# Reading a nanobody interface on a MaoC family dehydratase

An aspartate sits near the end of a helix on the target, a MaoC family dehydratase from a Chloroflexota bacterium, and offers a binder both a charged side chain and an accessible backbone. Beside it lies a hydrophobic patch, with more acidic residues beyond.

Target sequence: MAYQYDELQEGAELPNEHRTPTTEKVVGFCDATGNAGPQFLDPEFAQEKMGLPGPIVPGNMKQGFLDQYLRRHFGRNQITRLQLNHRRPDVHNAEMTIGGEVTRTYEAEGRRMVDLEIHIDNPQGDRSVRGAATIAFD

Starting nanobody: EVQLVESGGGLVQPGGSLTLSCAASGSTISGDILAWYRQAPGKKRELVAGILPLGRTYYADSVKGRFTISRDNAKNSVYLQMNSLRAEDTAVYYCAVYTVGEGPIAHWGQGTLVTVSS

Co-folded model of the target and the binder:
Amino acid sequence: MAYQYDELQEGAELPNEHRTPTTEKVVGFCDATGNAGPQFLDPEFAQEKMGLPGPIVPGNMKQGFLDQYLRRHFGRNQITRLQLNHRRPDVHNAEMTIGGEVTRTYEAEGRRMVDLEIHIDNPQGDRSVRGAATIAFD
Amino acid sequence: EVQLVESGGGLVQPGGSLTLSCAASGSTISGDILAWYRQAPGKKRELVAGILPLGRTYYADSVKGRFTISRDNAKNSVYLQMNSLRAEDTAVYYCAVYTVGEGPIAHWGQGTLVTVSS
């Protein structure tokens, strides 16, 4: 259920969501989108070349999770800014926690605006993606 | 248990072409990631190319534009077309199968030797 503007106050936390990017889902994403690098798919490459326990989740797949999260909470309201910082790789099959917080509410250019912090945390509690978004309400 | 048999290796002059084949038996590979690796004497095994179940491909930088990976699911096989061969392509070539599921599992063939020499 999407928020109405008057329900949002600075410091309000959005609900956490959990996603597990299974190997099957990553392979399907890479196959469908053409983002098919060996770092996402090849266990020997990930281990030998990158020093990781296994292949990693594509950054654009993680961006998609955050976009879906925002659409779920804000509906058809316009996302006027979305900036992401990819801090750490995420491996297949590890549960991610997606969350966010209202950082500012204000009016600009005749529109009611909300700034958000958004993020993805790994199971160890490390923040693998941190981002900022702005939603414009009509 | 899946068994992989490579073929098509041999001696070729620089600038020449070869097609490598890898036939799988004991299990269907149509849902799996398929790859070719190579190992030159005294060197670590390195990725050459890979192909996903629906046909998307990826290549090592050293072979892009010269090599093409393909699959024929009806024949339970994967191929590597190698064009514009160079001396540095000399290696034993291995096919590999990564089973998609609860984590990838690699299966390797015995290898086929490619020698590029005048």

All structures here, and the effect of every swap, are inferred from computation and have not been measured. Residues are numbered sequentially along each chain, without an antibody numbering scheme.

The aspartate is target D31. In the starting model, the binder's CDR2 loop surrounds it with L52, L54 and R56. Binder I33 covers target V27 and L41, while binder Y58 lies against target A36, P38 and L41. In CDR3, V100 meets target E24 and V27, and P104 meets target T23 and P43. Binder Y37 and Y98 hydrogen-bond to target D42, and framework R45 forms a salt bridge with target E44.

Every swap is in the binder. Each candidate is built from and compared with the incumbent, the best design so far, which at first is the starting nanobody.

## P53S

Where P53S is made, the binder's predicted affinity slips. The CDR2 proline only grazes target V27 and D31, and the serine variant cannot be placed reliably. So little contact hardly explains the loss, but proline restricts the backbone and may help shape the loop. P53 stays.

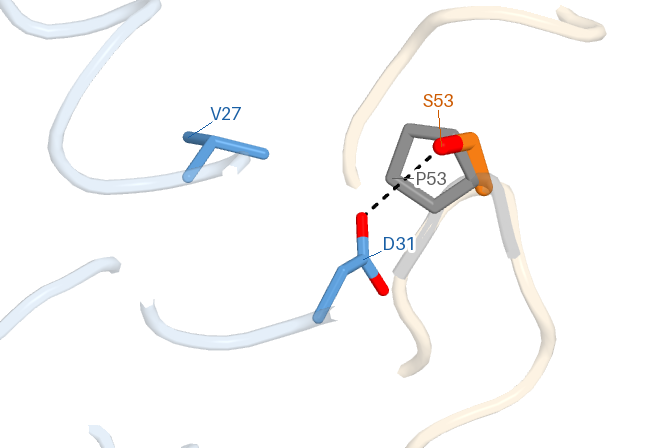
P53S near target V27 and D31, with the old side chain in gray, the new one in orange and target residues in blue. Each close-up shows one of several predicted models, with close polar atoms joined by dashes; the text goes by what most predictions agree on, which may be fewer bonds.

## L54D

If L54D is engineered into this binder, the target is predicted to find it a far looser partner. Binder L54 rests against target D31 and hydrogen-bonds to it through its own backbone. The variant has no dependable pose, but repulsion between neighboring carboxylates is a plausible cause. The swap is dropped.

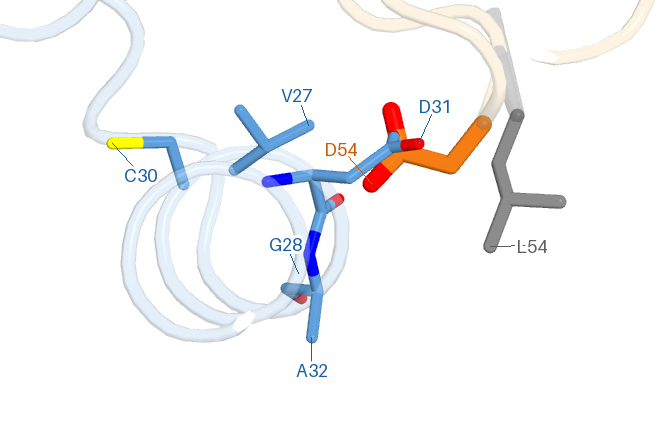
L54D, laid onto the incumbent's pose, near target V27, C30, D31 and A32.

## R56Y

With R56Y in place, the modelled target is engaged less well than by the incumbent. Binder R56 lies along target D31 and G34 and hydrogen-bonds to the D31 backbone. Where tyrosine would sit is uncertain, though a rigid ring may struggle to reproduce that bond. The incumbent stands.

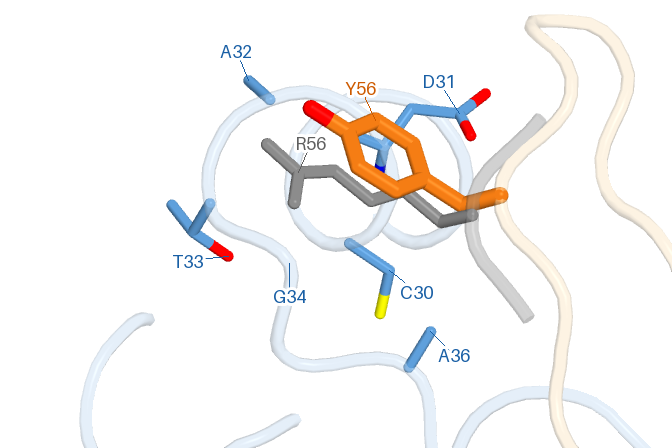
R56Y beside target D31, A32, T33 and G34.

## L52Y

Predicted affinity falls steeply where L52Y is made. Binder L52 nestles among target C30, D31 and L41, where the aspartate meets the hydrophobic patch. The variant yields no trustworthy arrangement, perhaps because a long ring with a polar tip fits this space poorly. Leucine is kept.

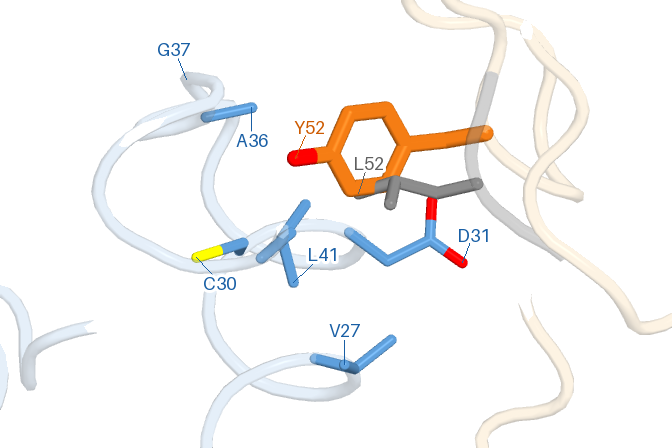
L52Y among target C30, D31, A36 and L41.

## R56K

If the binder carries R56K, the target is expected to find it a looser partner. Lysine keeps the positive charge, so charge alone seems not to account for arginine's fit against target D31 and G34. Hydrogen-bond geometry may matter more, although the lysine complex is too uncertain to show this. The swap is set aside.

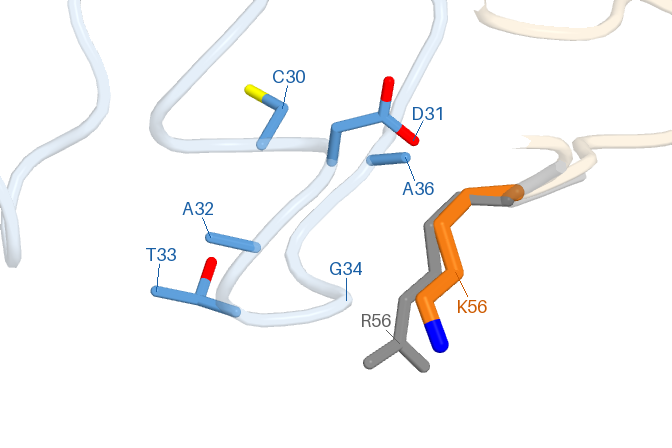
R56K beside target D31, A32 and G34.

## T57L

With T57L in place, computed engagement is far worse than with the incumbent. Binder T57 merely brushes target A36, and the variant has no reliable placement, so the contacts do not explain the drop. Threonine may support the local shape of CDR2, and it stays.

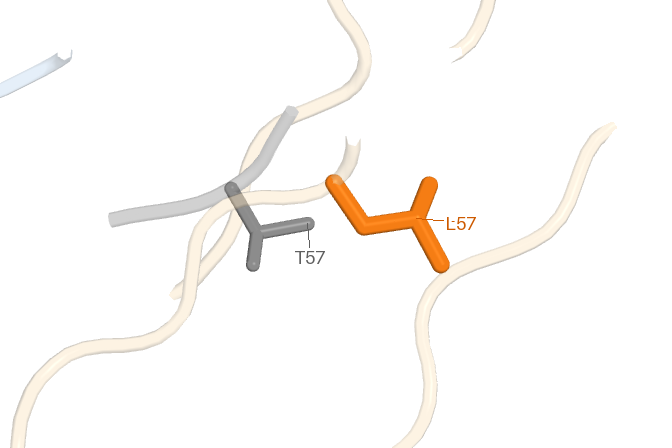
T57L, with no target residue close enough to be drawn.

## L52I/L54F/T57I

Where L52I/L54F/T57I is made, modelled affinity drops sharply. The original leucines both lean on target D31, with binder L52 also reaching target C30 and L41. All the replacements are hydrophobic, yet no convincing complex emerges, which suggests that greasiness alone is insufficient in CDR2. No single swap can be blamed, and none is kept.

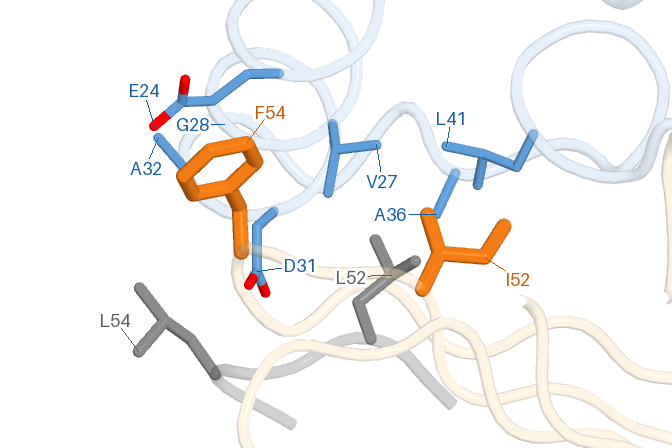
L52I/L54F, laid onto the incumbent's pose, near target V27, D31 and L41.

## L52R/L54Y/G101H

If L52R/L54Y/G101H is introduced, the prediction is a far looser partner. The swaps put a charge where leucine meets target C30 and L41, a ring beside target D31, and a side chain at a CDR3 position with no lasting target contact. Burying arginine could be costly, but the pose is unresolved and the effects cannot be separated. The incumbent stands.

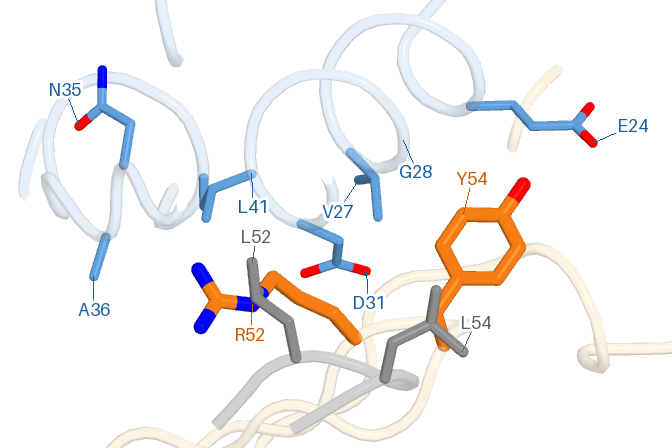
L52R/L54Y near target V27, D31, A36 and L41.

## P104L

With P104L in place, the target is predicted to be engaged far better than by the incumbent. The CDR3 proline contacts target T23 and P43. Leucine keeps both and, in this model, extends to target L41. Its longer nonpolar side chain probably fills this edge of the patch more fully, though freeing the backbone from proline could also help. This candidate becomes the incumbent.

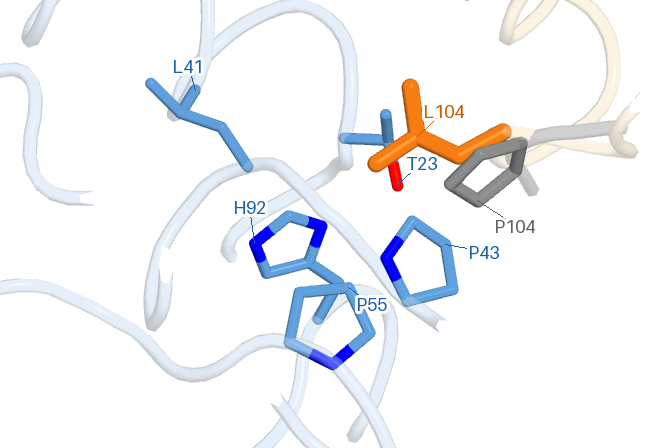
P104L near target T23, L41, P43, P55 and H92.

## T99R

Where T99R is added, predicted affinity climbs. Neither threonine nor arginine at this CDR3 position holds a steady contact with the target, so direct contacts offer no explanation. Long-range attraction to the acidic site is one possibility, and an effect on loop shape is another. T99R is carried forward with P104L.

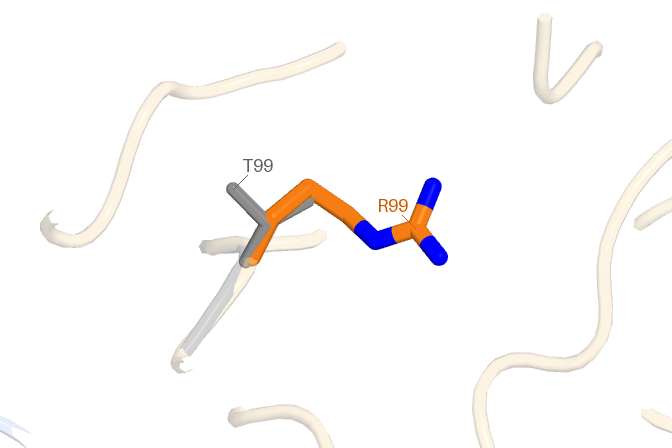
T99R, with no target residue within drawing range.

## I33F/L52W/P53K

If I33F/L52W/P53K is engineered in, the target is expected to find the binder a much looser partner. In the incumbent, I33 of CDR1 covers target V27 and L41, binder L52 fits among target C30, D31, A36 and L41, and binder P53 now rests on target V27. Enlarging all three may overcrowd the patch, although there is no credible pose to confirm it. The swaps are discarded.

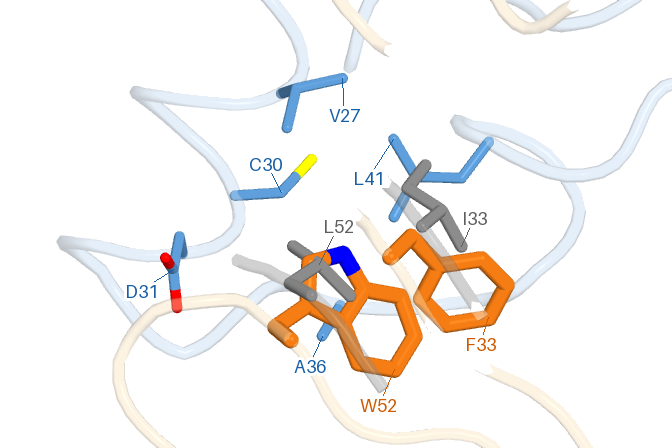
I33F/L52W facing target V27, C30, D31 and L41.

## G101S

With G101S in place, the modelled target is engaged about as well as by the incumbent. Glycine and serine alike only skim target E24, so this CDR3 position appears to have room for a small polar side chain without gaining from it. The incumbent is unchanged.

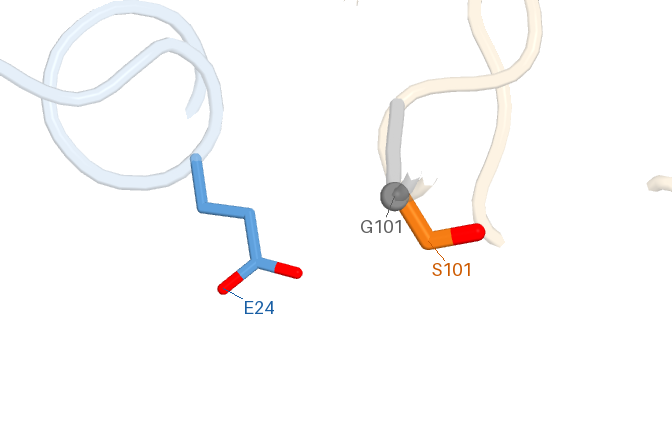
G101S beside target E24.

## I33V/P53R/L104H

Where I33V/P53R/L104H is made, computed affinity falls a long way. Binder R53 trades proline's contact with target V27 for a salt bridge to target D31. Binder H104 stays against target T23 and P43 and adds a hydrogen bond to the backbone of target L41, while binder Y58 picks up target G37.

However, the shorter V33 loses target L41 and scarcely reaches target V27. Binder Y98 lets go of target D42, and binder R56 loses the bond from its own backbone to target D31. The new polar contacts apparently fail to repay these losses, and no swap is kept.

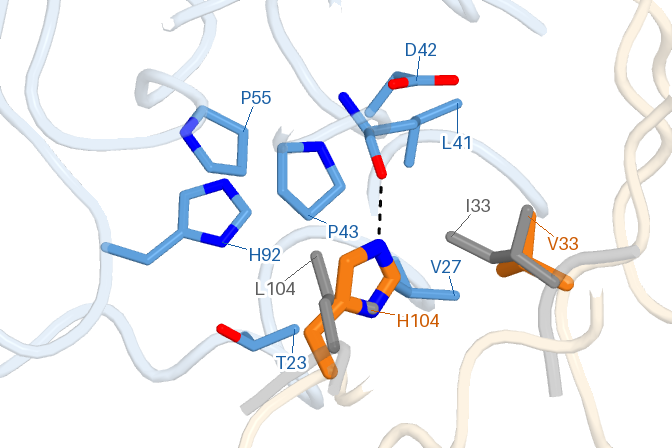
I33V/L104H near target T23, V27, L41, D42 and P43.

## P53H

If P53H is introduced, the target is predicted to find the binder a looser partner. Histidine gives up proline's contact with target V27 and makes only glancing contact with target D31. The backbone of binder R56 again loses its bond to D31. A change felt three residues away supports the idea that proline organizes the loop, and P53 stays.

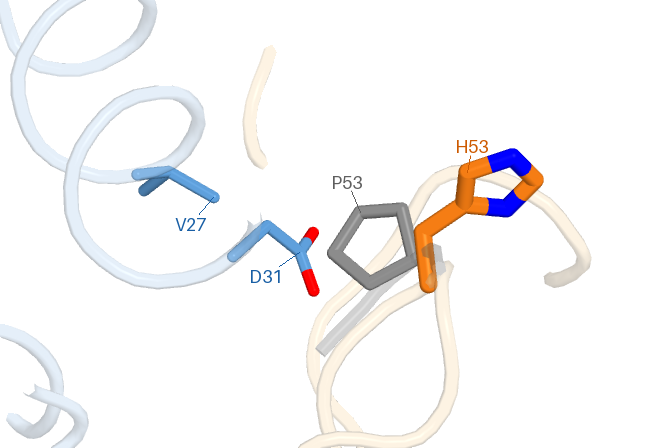
P53H beside target V27 and D31.

## L54R/R56S/G101S

With L54R/R56S/G101S in place, predicted engagement is better than with the incumbent. Binder R54 preserves leucine's backbone hydrogen bond and close contact with target D31 while bringing a positive charge nearby, though no salt bridge appears. Binder S56 gives up arginine's contacts with target A32 and G34, keeps the backbone-mediated bonds with D31, and adds a hydrogen bond to that aspartate's side chain.

Farther away, binder Y58 leaves target A36 to lie against and hydrogen-bond to target D42, and binder Y37 gains a bond to the backbone of target F45. Binder S101 still only skims target E24. Since G101S alone changes little, the gain probably comes from CDR2, but neither swap there is tested separately. All three enter the new incumbent.

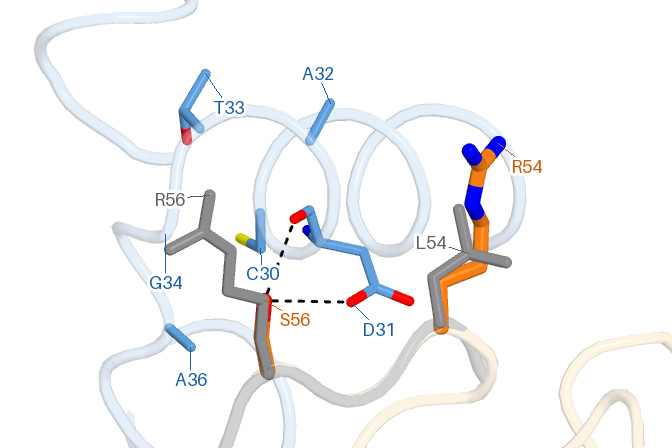
L54R/R56S around target D31, with A32, G34 and A36 nearby.

## L52Y/P53S/Y58S

Predicted affinity plunges where L52Y/P53S/Y58S is made. The first two swaps are each unfavorable alone in the starting design. The third removes the ring that lies over target P38 and L41 and carries a hydroxyl to target D42. The variant cannot be positioned with any assurance, and the share due to Y58S is unknown. The incumbent stands.

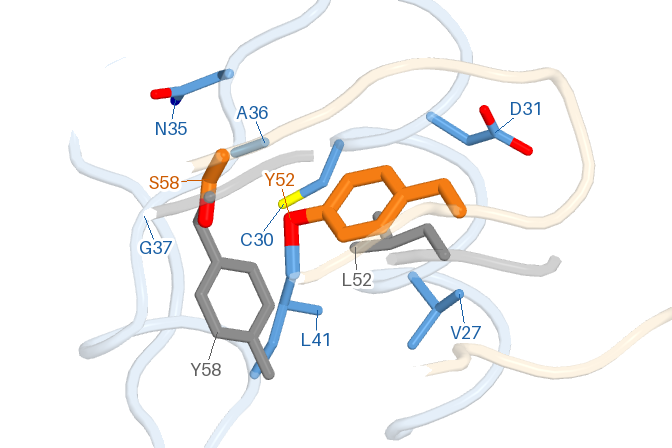
L52Y/Y58S near target C30, D31, A36, G37 and L41.

## L52P/S56G/T57S

If the binder takes on L52P/S56G/T57S, it is expected to be a looser partner. Binder P52 retains target L41 but loses target C30, D31 and A36. Binder G56 loses serine's hydrogen bonds with D31, and binder S57 makes no persistent contact.

Binder P53 now meets target D31, while binder Y58 shifts from target D42 to A36 and G37. A weaker hold on both aspartates is a reasonable reading of the combined effect. These swaps are dropped.

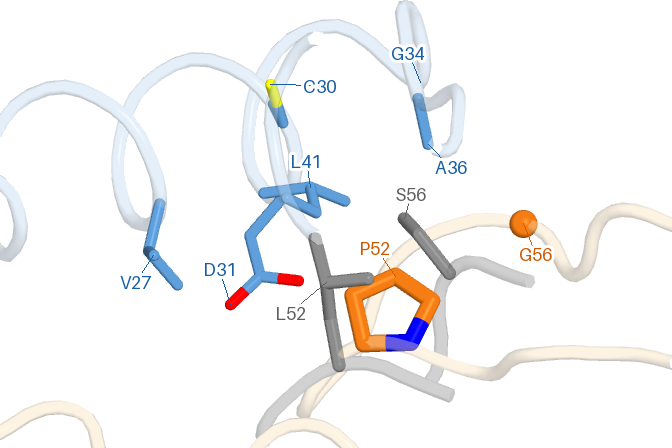
L52P/S56G near target C30, D31, A36 and L41.

## L52H

With L52H in place, the modelled target is engaged far worse than by the incumbent. A polar ring replaces the leucine seated among target C30, D31, A36 and L41, and no well-defined complex results. Together with L52Y, this suggests that the space suits an aliphatic side chain of leucine's shape. L52 is retained.

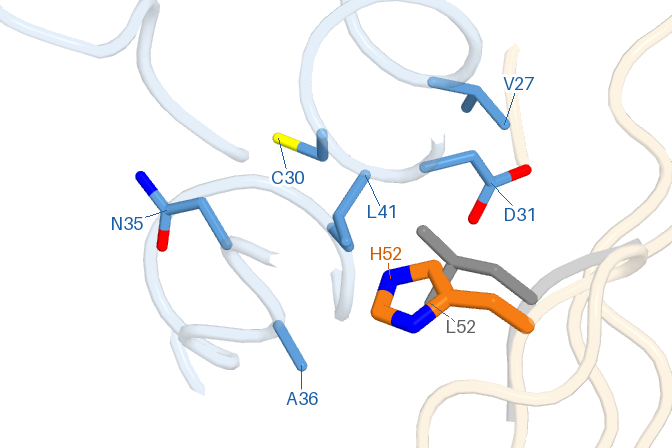
L52H among target C30, D31, A36 and L41.

## What this target wants from a binder

The best design of the series carries L54R/R56S/T99R/G101S/P104L. It is predicted to bind far better than the starting nanobody, and its interface is modelled with confidence.

Final sequence: EVQLVESGGGLVQPGGSLTLSCAASGSTISGDILAWYRQAPGKKRELVAGILPRGSTYYADSVKGRFTISRDNAKNSVYLQMNSLRAEDTAVYYCAVYRVSEGLIAHWGQGTLVTVSS

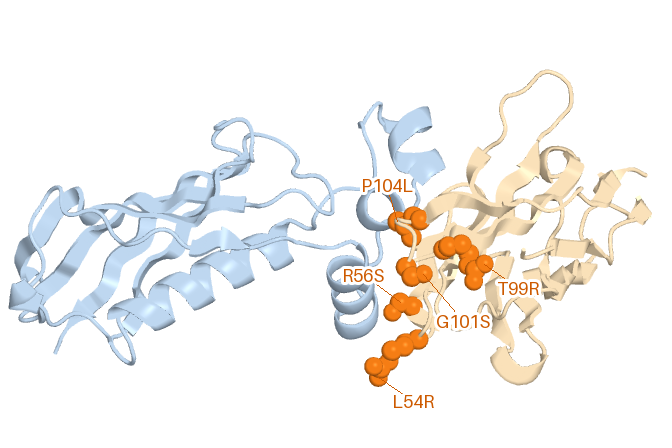
The final complex, with the target in pale blue, the binder in pale orange and the side chains that differ from the start as orange spheres.

The predictions favor aliphatic side chains over the target's hydrophobic surface: binder I33 on target V27 and L41, binder L52 between target C30 and L41, and binder L104 against target T23 and P43. The two leucines have the clearest support from single swaps.

Around target D31, they favor a CDR2 loop that keeps P53 and T57 and hydrogen-bonds through the backbone of R54, G55 and S56, with serine adding its hydroxyl. At the other end of the site, the best model has binder Y37, Y58 and Y98 bonding to target D42 and binder R45 pairing with target E44, although none of these is tested alone. Arginine is also favored at binder position 99, without a direct contact.

The predictions argue against polar or bulky rings at binder position 52, a negative charge at 54, tyrosine or lysine at 56, leucine at 57, and replacing the proline at 53. They also caution against accepting a new salt bridge when the same candidate gives up hydrophobic contact and established hydrogen bonds.